# Side-chain swaps in a minibinder against a Planctomycetota GAF domain-containing protein

An isoleucine on a target loop sat at the heart of this site, with methionine and aromatic side chains of the starting binder gathered around it. The target was a GAF domain-containing protein from Planctomycetota, possibly just one domain of it, and the binder was a 63-residue minibinder. All structures and outcomes here were computed, and none was measured.

Target sequence: MQHSLRRDYRPLLDRLAPRPGESRHQAMSRLCDALWDAFASQGLSWVGFYLPDPADPSALLLGPRRDKPACSPIGLHGVCGRGLTTRRAVVVRDVAVMGPSYIACDPRDRSELVAPCFNPDGSCWGVIDLDSFDLGAFDQADALSVLRLARHTGLSAHQDDAAVGIDLL

Starting binder: MKVIAKIFYKYVPEYGAKKPILRLTWEDPLGELPTIENPFDTWEEAVEMLEFFKKKYDIELEE

Co-folded model of the target and the binder:
């Protein structure tokens, strides 16, 4: 397993242990902060959550995020929509493959990772989205690590990170 | 691809304040006109983001 150039998520486990009484919104903020603090210098250009709009099933609303603003609402056409609807993680080595109808909120973004978050009943309540200015910044190991952190923090109730599945685009 | 851009102030209920908004609209291959809106804390931040879009897309500014 190559590890010298990839992000090391292991130190984040202690910081991201579940906290009694913490709301989902607070836990989302804490995960975004931890990922940003660790990896903004290692190719992460943005991290945030998107959640279905209860008033519009075709829209996602921006949740907690670091460090810059991003669009809200967004539609289901992009990588976040794919992760939400398929309930699989999505790794995009080059966002240009998303086609001409896809415009990212930051035109400098080149690659993307989206991971779904689950309720105990298996439904997906939202996604976490990581962007990079670098091509191919994320791979399967990043996806599994982000799923592991979401499970560890209490944000996602899935039982087996690998069983979620990963689409490599 | 031609993208129509505008920066304007808009009240954003979740912030309880007017924020500068960068709005982008374009015509996709099916002839639809998708739109994204990105709020910022300052006008200068919205302008900076618009400059990044200008490097990638043919931007026409909306008055």
């Amino acid at each position: 397993m190559q590890h010298s150039l990839r992000r090391d998520y292991r130190p984040l486990l202690d910081r991201l242990a579940p906290r009694p009484g913490e709301s989902r919104h607070q836990a989302m903020s804490r995960l975004c902060d931890a990922l940003w603090d660790a990896f903004a210098s290692q190719g992460l250009s943005w991290v945030g959550f998107y959640l279905p709009d209860p008033a519009d099933p075709s829209a996602l609303l921006l949740g907690p995020r670091r460090d810059k603003p991003a669009c809200s609402p967004i539609g289901l056409h992009g990588v976040c929509g794919r992760g939400l609807t398929t309930r699989r993680a999505v790794v995009v080595r080059d966002v240009a493959v998303m086609g001409p109808s896809y415009i990212a909120c930051d035109p400098r973004d080149r690659s993307e990772l989206v991971a779904p978050c689950f309720n105990p009943d298996g439904s997906c309540w939202g996604v976490i989205d990581l962007d990079s200015f670098d091509l191919g910044a994320f791979d399967q190991a990043d996806a599994l690590s982000v799923l592991r952190l979401a499970r560890h923090t209490g944000l996602s109730a899935h039982q087996d990170d690998a069983a979620v599945g990963i689409d490599l685009l | 691809m031609k993208v129509i851009a505008k920066i304007f102030y808009k009240y954003v209920p979740e912030y309880g304040a007017k924020k500068p908004i960068l709005r982008l609209t374009w015509e996709d291959p099916l002839g639809e006109l998708p739109t994204i809106e990105n709020p910022f804390d300052t006008w200068e931040e919205a302008v900076e983001m618009l400059e990044f879009f200008k490097k990638k897309y043919d931007i026409e500014l909306e008055e």

Binder M1, W26 and Y57 rested on that isoleucine, target I103. From the binder's first helix, F53 spanned target I103, C105 and P107, M49 met target D106, and F52 lay against target P107 and R108. On the binder's third strand, I36 and N38 faced another target loop around C71.

Swaps always name binder residues. Each design was built from and compared with the best one so far, called the reference.

## W26Y + F53M

The W26Y + F53M change seemed to hurt predicted binding badly. In the reference, both aromatic side chains had touched target I103, one from a loop and one from the helix. The variant could not be placed reliably on the target. Thinner cover over I103 was a plausible cause, though neither swap could be blamed alone.

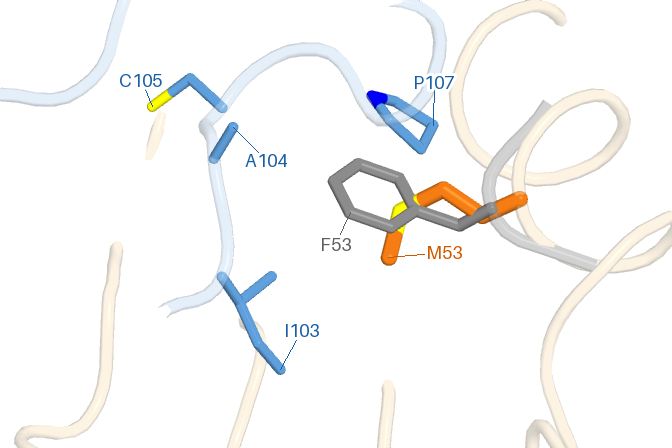
F53M near target I103, A104, C105 and P107, with the variant laid onto the earlier pose, the old side chain gray, the new one orange and target residues blue. The close-ups each come from a single predicted structure, whose polar contacts are dashed; the description keeps to bonds found in a majority of the models.

## P29E + N38I

Versus the reference, P29E + N38I was predicted to be the stronger binder. Binder N38 had touched target A70 and C71 and hydrogen-bonded to the A70 backbone. Isoleucine gave up that bond but extended the packing to target P69 and C105, a largely nonpolar patch suited to a hydrocarbon side chain.

In a binder loop, E29 gained a backbone hydrogen bond to target S101, where proline had made no lasting contact. Either swap could have supplied the gain, and both were carried forward.

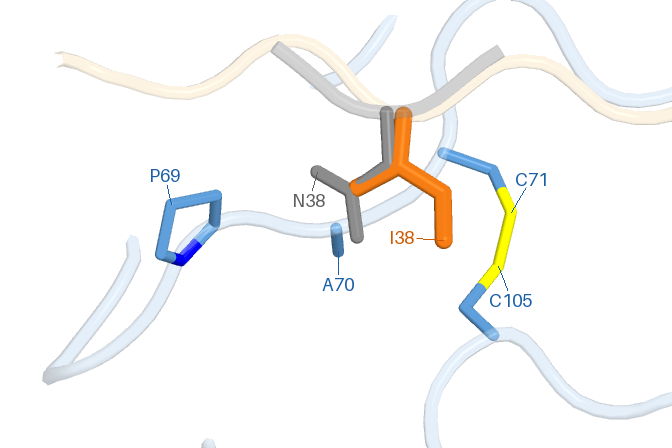
N38I beside target P69, A70, C71 and C105.

## D28E + M49I + K56A

The binder bearing D28E + M49I + K56A was expected to stick far worse than the reference. Binder D28 had grazed target S101, while helix residues M49 and K56 had rested on target D106 and P107, respectively. No dependable binding mode emerged. Shortening both helix side chains may have cost their reach to the target loop.

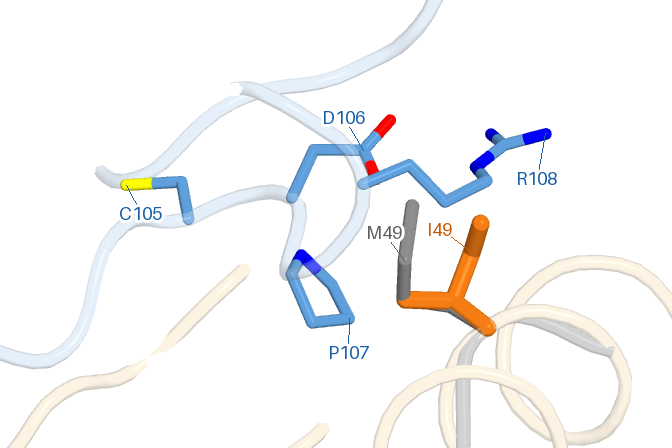
M49I laid onto the earlier pose, near target C105, D106, P107 and R108.

## M1L + F53M

The M1L + F53M swaps appeared to weaken modelled binding sharply. Binder M1 had lain against target S101 and I103, the latter shared with binder F53, and the variant's position on the target was uncertain. Both designs containing F53M had now fared poorly, which pointed to the missing ring without isolating it.

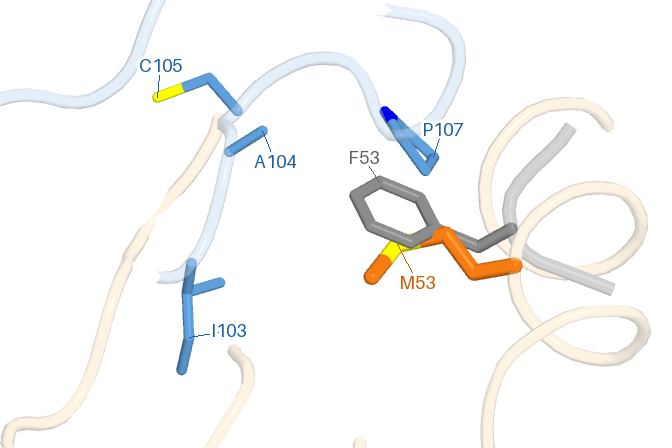
F53M with target I103, A104, C105 and P107.

## I36L + I38F + F53Y

Against the reference, I36L + I38F + F53Y was computed to be much the weaker binder. Binder L36 kept target C71 and added I103, while binder F38 covered the same patch as isoleucine had. Binder Y53 traded packing on target C105 for hydrogen bonds to the target backbone at A104 and C105. These contacts did not explain the loss, although crowding between the strand and helix was one possibility.

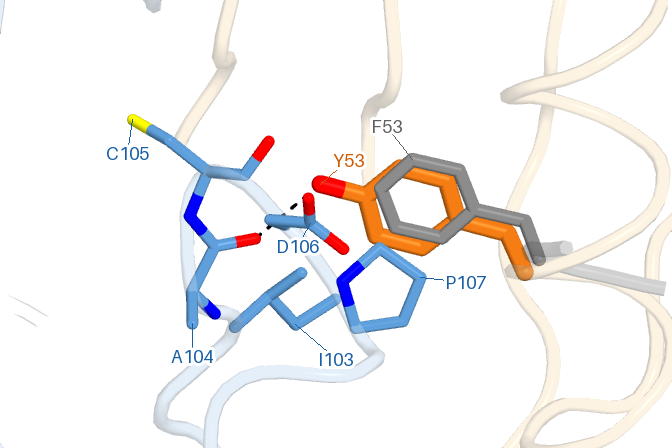
F53Y against the target loop from I103 to P107.

## E37F

The binder carrying E37F was predicted to hold on about as well as the reference, and the swap was not kept. Both glutamate and phenylalanine at this strand position formed a backbone-to-backbone hydrogen bond with target S72. That bond needs no particular side chain, which probably explained the tolerance.

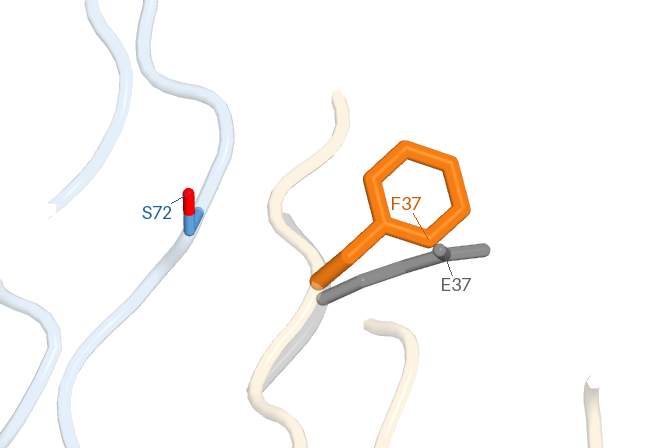
E37F next to target S72.

## E29P + I38D

The E29P + I38D change looked very damaging to predicted binding, and left no trustworthy pose. Proline returned to the position that had bonded to target S101, and aspartate replaced the isoleucine covering target P69, A70, C71 and C105. Burying a charge on that patch would be costly. Since the starting binder had docked with P29, aspartate was the likelier cause.

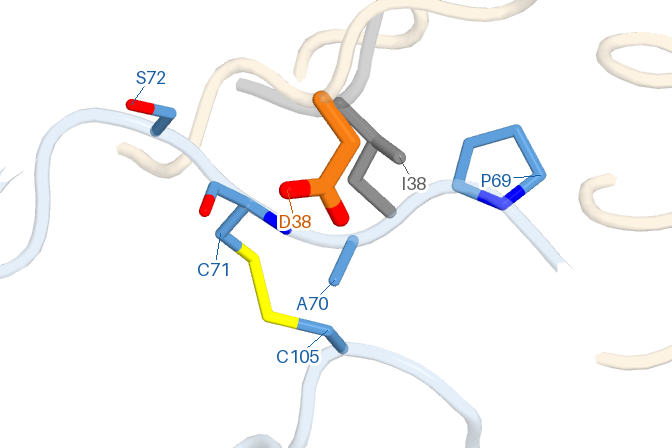
I38D superimposed on the earlier pose, with target P69, A70, C71, S72 and C105.

## F52Y + F53Y

Versus the reference, F52Y + F53Y was modelled as a roughly equal binder and was not adopted. Binder Y52 stayed on target P107 and R108 and added a hydrogen bond to R108. Binder Y53 again bonded to the target backbone at A104 and C105 while losing its packing on C105.

The new bonds may only have repaid the cost of taking hydroxyl groups out of water. Tyrosine was tolerated at 53 here, so the earlier loss with F53Y probably involved the accompanying strand swaps.

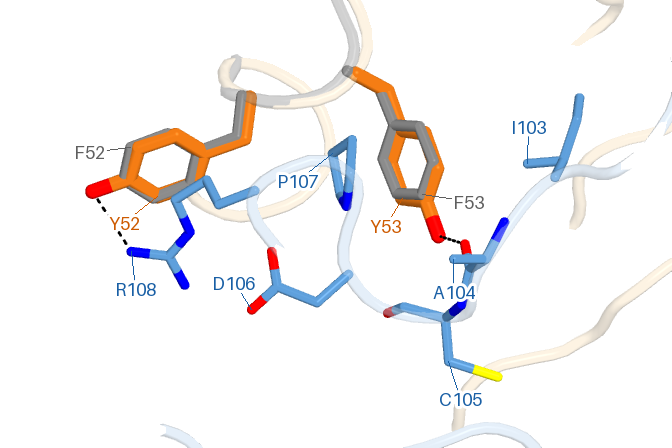
F52Y + F53Y along target residues I103 to R108.

## L24K + E29N

With L24K + E29N, the binder was expected to grip far less well than the reference. Binder L24, on the second strand, had only brushed target I103, and binder E29 had bonded through its backbone to target S101. The variant found no convincing placement. Lysine may have disturbed the binder's own packing or brought charge too near the nonpolar interface, but its effect could not be separated from that of E29N.

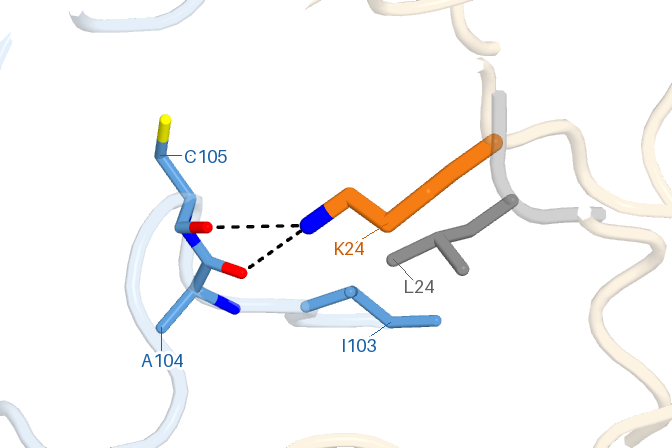
L24K near target I103, A104 and C105.

## F52L

The F52L swap seemed to help predicted binding, and this design became the reference. Leucine sat against target P107 and R108, as phenylalanine had, while binder E29 lost its backbone hydrogen bond to target S101. The gain belonged to this lone swap, but the contacts did not account for it. A smaller aliphatic side chain may simply have fitted more comfortably than either aromatic ring.

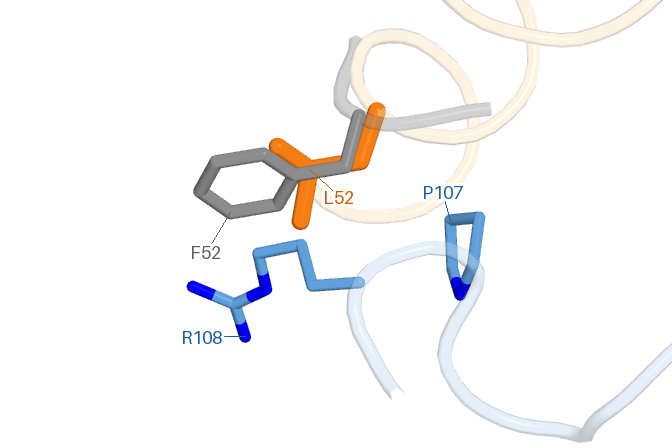
F52L against target P107 and R108.

## I36A + P39A

Compared with the new reference, I36A + P39A was predicted to be about as good a binder, and was set aside. Binder A36 still reached target C71. Binder P39 had skimmed target P69, A70 and S72, and alanine retained light contact with the first two. Neither strand position appeared to need its original bulk.

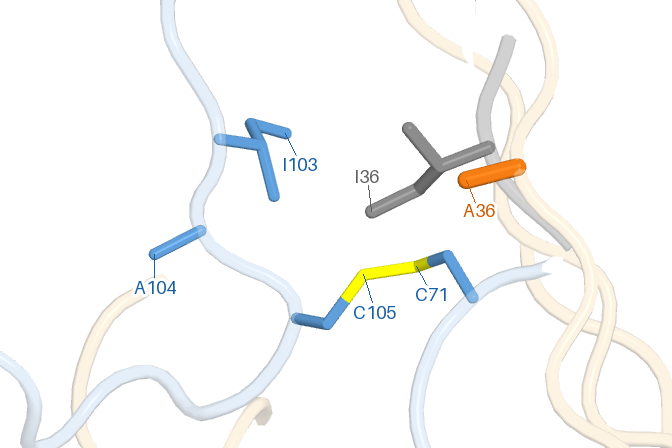
I36A with target C71, I103, A104 and C105.

## I36F + E37L

The binder bearing I36F + E37L stuck far worse than the reference in the prediction. Binder F36 reached beyond target C71 to I74, I103 and C105, while binder L37 preserved the backbone bond to target S72. Position 37 had already accepted phenylalanine, so suspicion fell on the ring at 36, which may have wedged between the target loops. Touching more of the target had not made a better design.

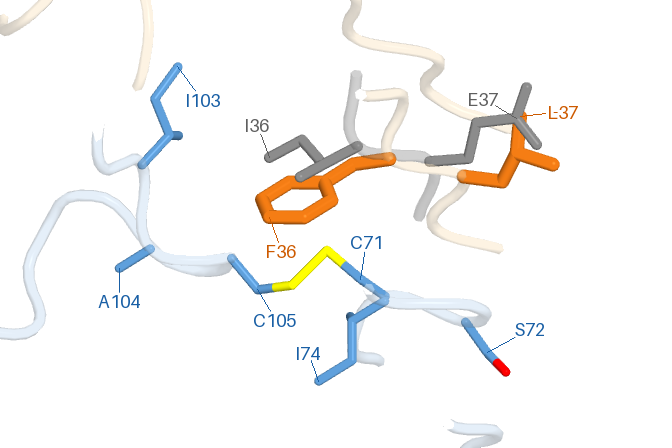
I36F + E37L among target C71, S72, I74, I103, A104 and C105.

## F53N

The F53N change appeared to cut computed binding severely. Phenylalanine had bridged target I103, C105 and P107, whereas the small, polar asparagine touched only P107. This swap isolated the importance of position 53. Together with the methionine and tyrosine designs, it suggested that this loop favored a broad aromatic face.

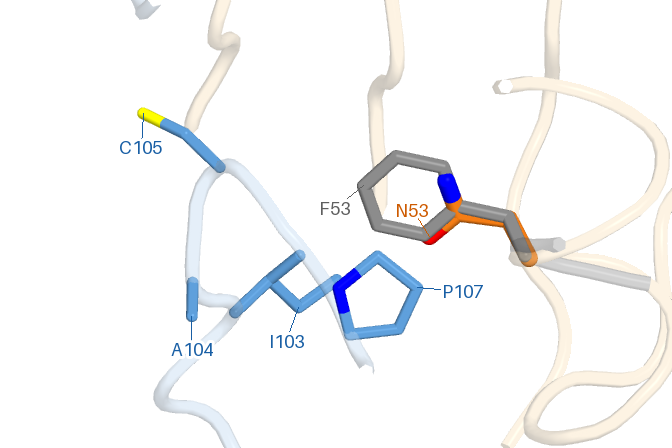
F53N facing target I103, A104, C105 and P107.

## Y15A

Versus the reference, Y15A was expected to bind about equally well, and it was not carried forward. The binder's loop tyrosine had made only glancing contact with target R65, and alanine made no persistent contact. This peripheral ring apparently contributed little.

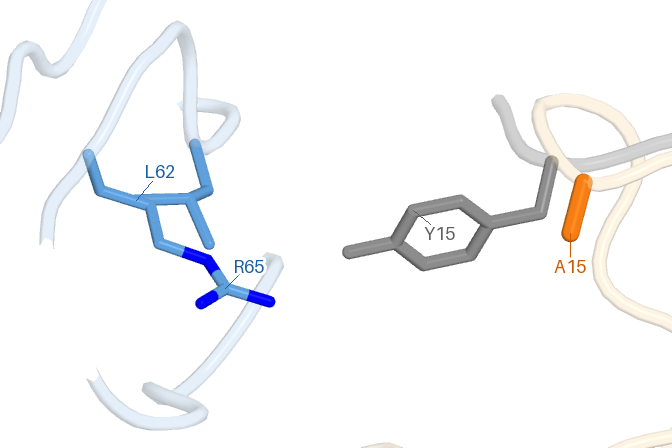
Y15A near target L62 and R65.

## L24F + I38T + L52F

The binder with L24F + I38T + L52F was modelled as sticking worse than the reference. Binder F24 lost leucine's faint contact with target I103. Binder T38 kept target P69 and A70 and hydrogen-bonded to the C71 backbone, but no longer packed against C71 or C105. Binder F52 still met target P107 and R108, yet reversed a favorable swap, so the decline could not be assigned to threonine alone.

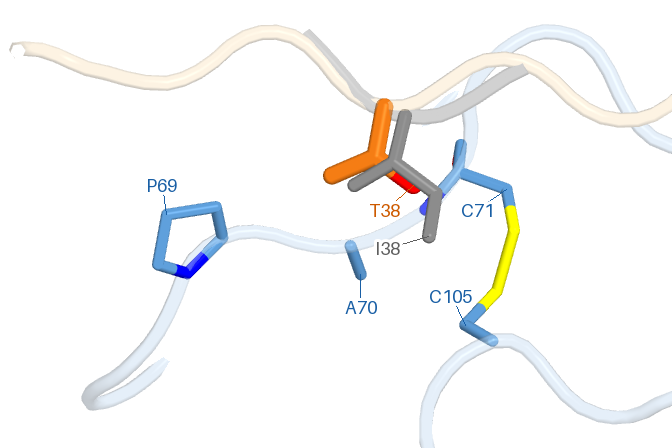
I38T beside target P69, A70, C71 and C105.

## E14Q + D58N + L61V

The E14Q + D58N + L61V change seemed to improve predicted binding, and all three swaps were kept. Binder E14, in a loop, had scarcely reached target L61. Glutamine formed hydrogen bonds to target S72 and the backbone of target L62, plausibly because its amide can donate as well as accept them. Binder positions 58 and 61 had no stable target contact before or after. E14Q was therefore the likeliest contributor, though it was never tested alone.

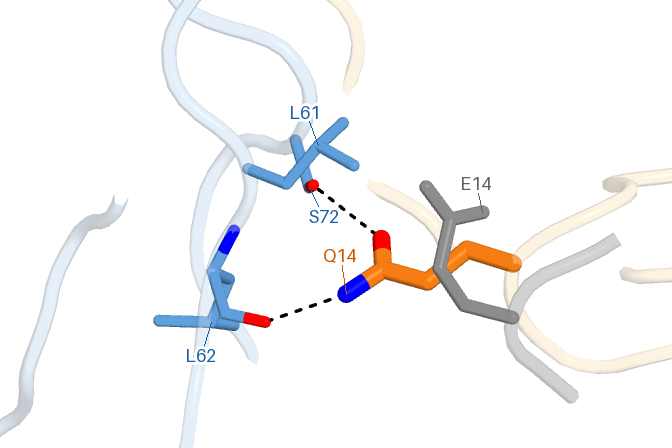
E14Q with target L61, L62 and S72.

## The final design

The best design combined E14Q + P29E + N38I + F52L + D58N + L61V. It was predicted to bind far better than the start, with a confidently modelled interface.

Final binder: MKVIAKIFYKYVPQYGAKKPILRLTWEDELGELPTIEIPFDTWEEAVEMLELFKKKYNIEVEE

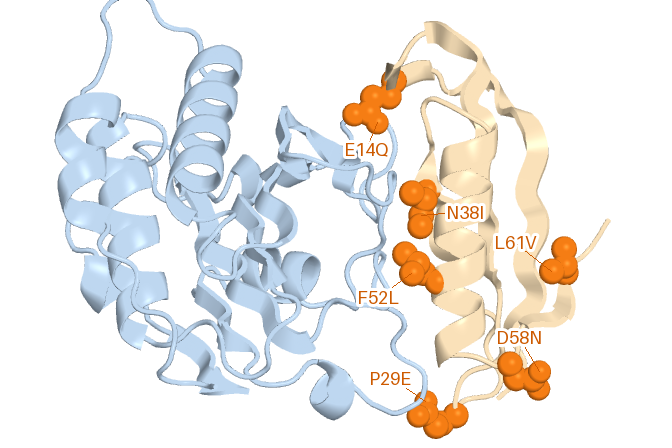
The whole final complex, with the target pale blue, the binder pale orange and side chains that differ from the start as orange spheres.

## What this target wanted

The predictions favored nonpolar cover over the target loop from I103 to P107. The clearest preferences were an aromatic ring at binder position 53 and leucine over phenylalanine at 52. Binder M1, W26 and Y57 surrounded target I103, and binder M49 and K56 met target D106 and P107, though none of these was tested individually.

On the binder's third strand, the favored designs had isoleucine at 38, isoleucine or alanine at 36, and a backbone bond from 37 to target S72 that tolerated very different side chains. At the edges, binder Q14 supplied hydrogen bonds to target L62 and S72, while binder W26 and E29 bonded to target S101 in the final model.

The predictions disfavored losing the ring at binder position 53. With less certainty, because the swaps came in groups, they also disfavored phenylalanine at 36 or 38, polar or charged residues at 38, lysine at 24, and shorter side chains at 49 and 56. Extra contacts or hydrogen bonds did not by themselves ensure stronger predicted binding.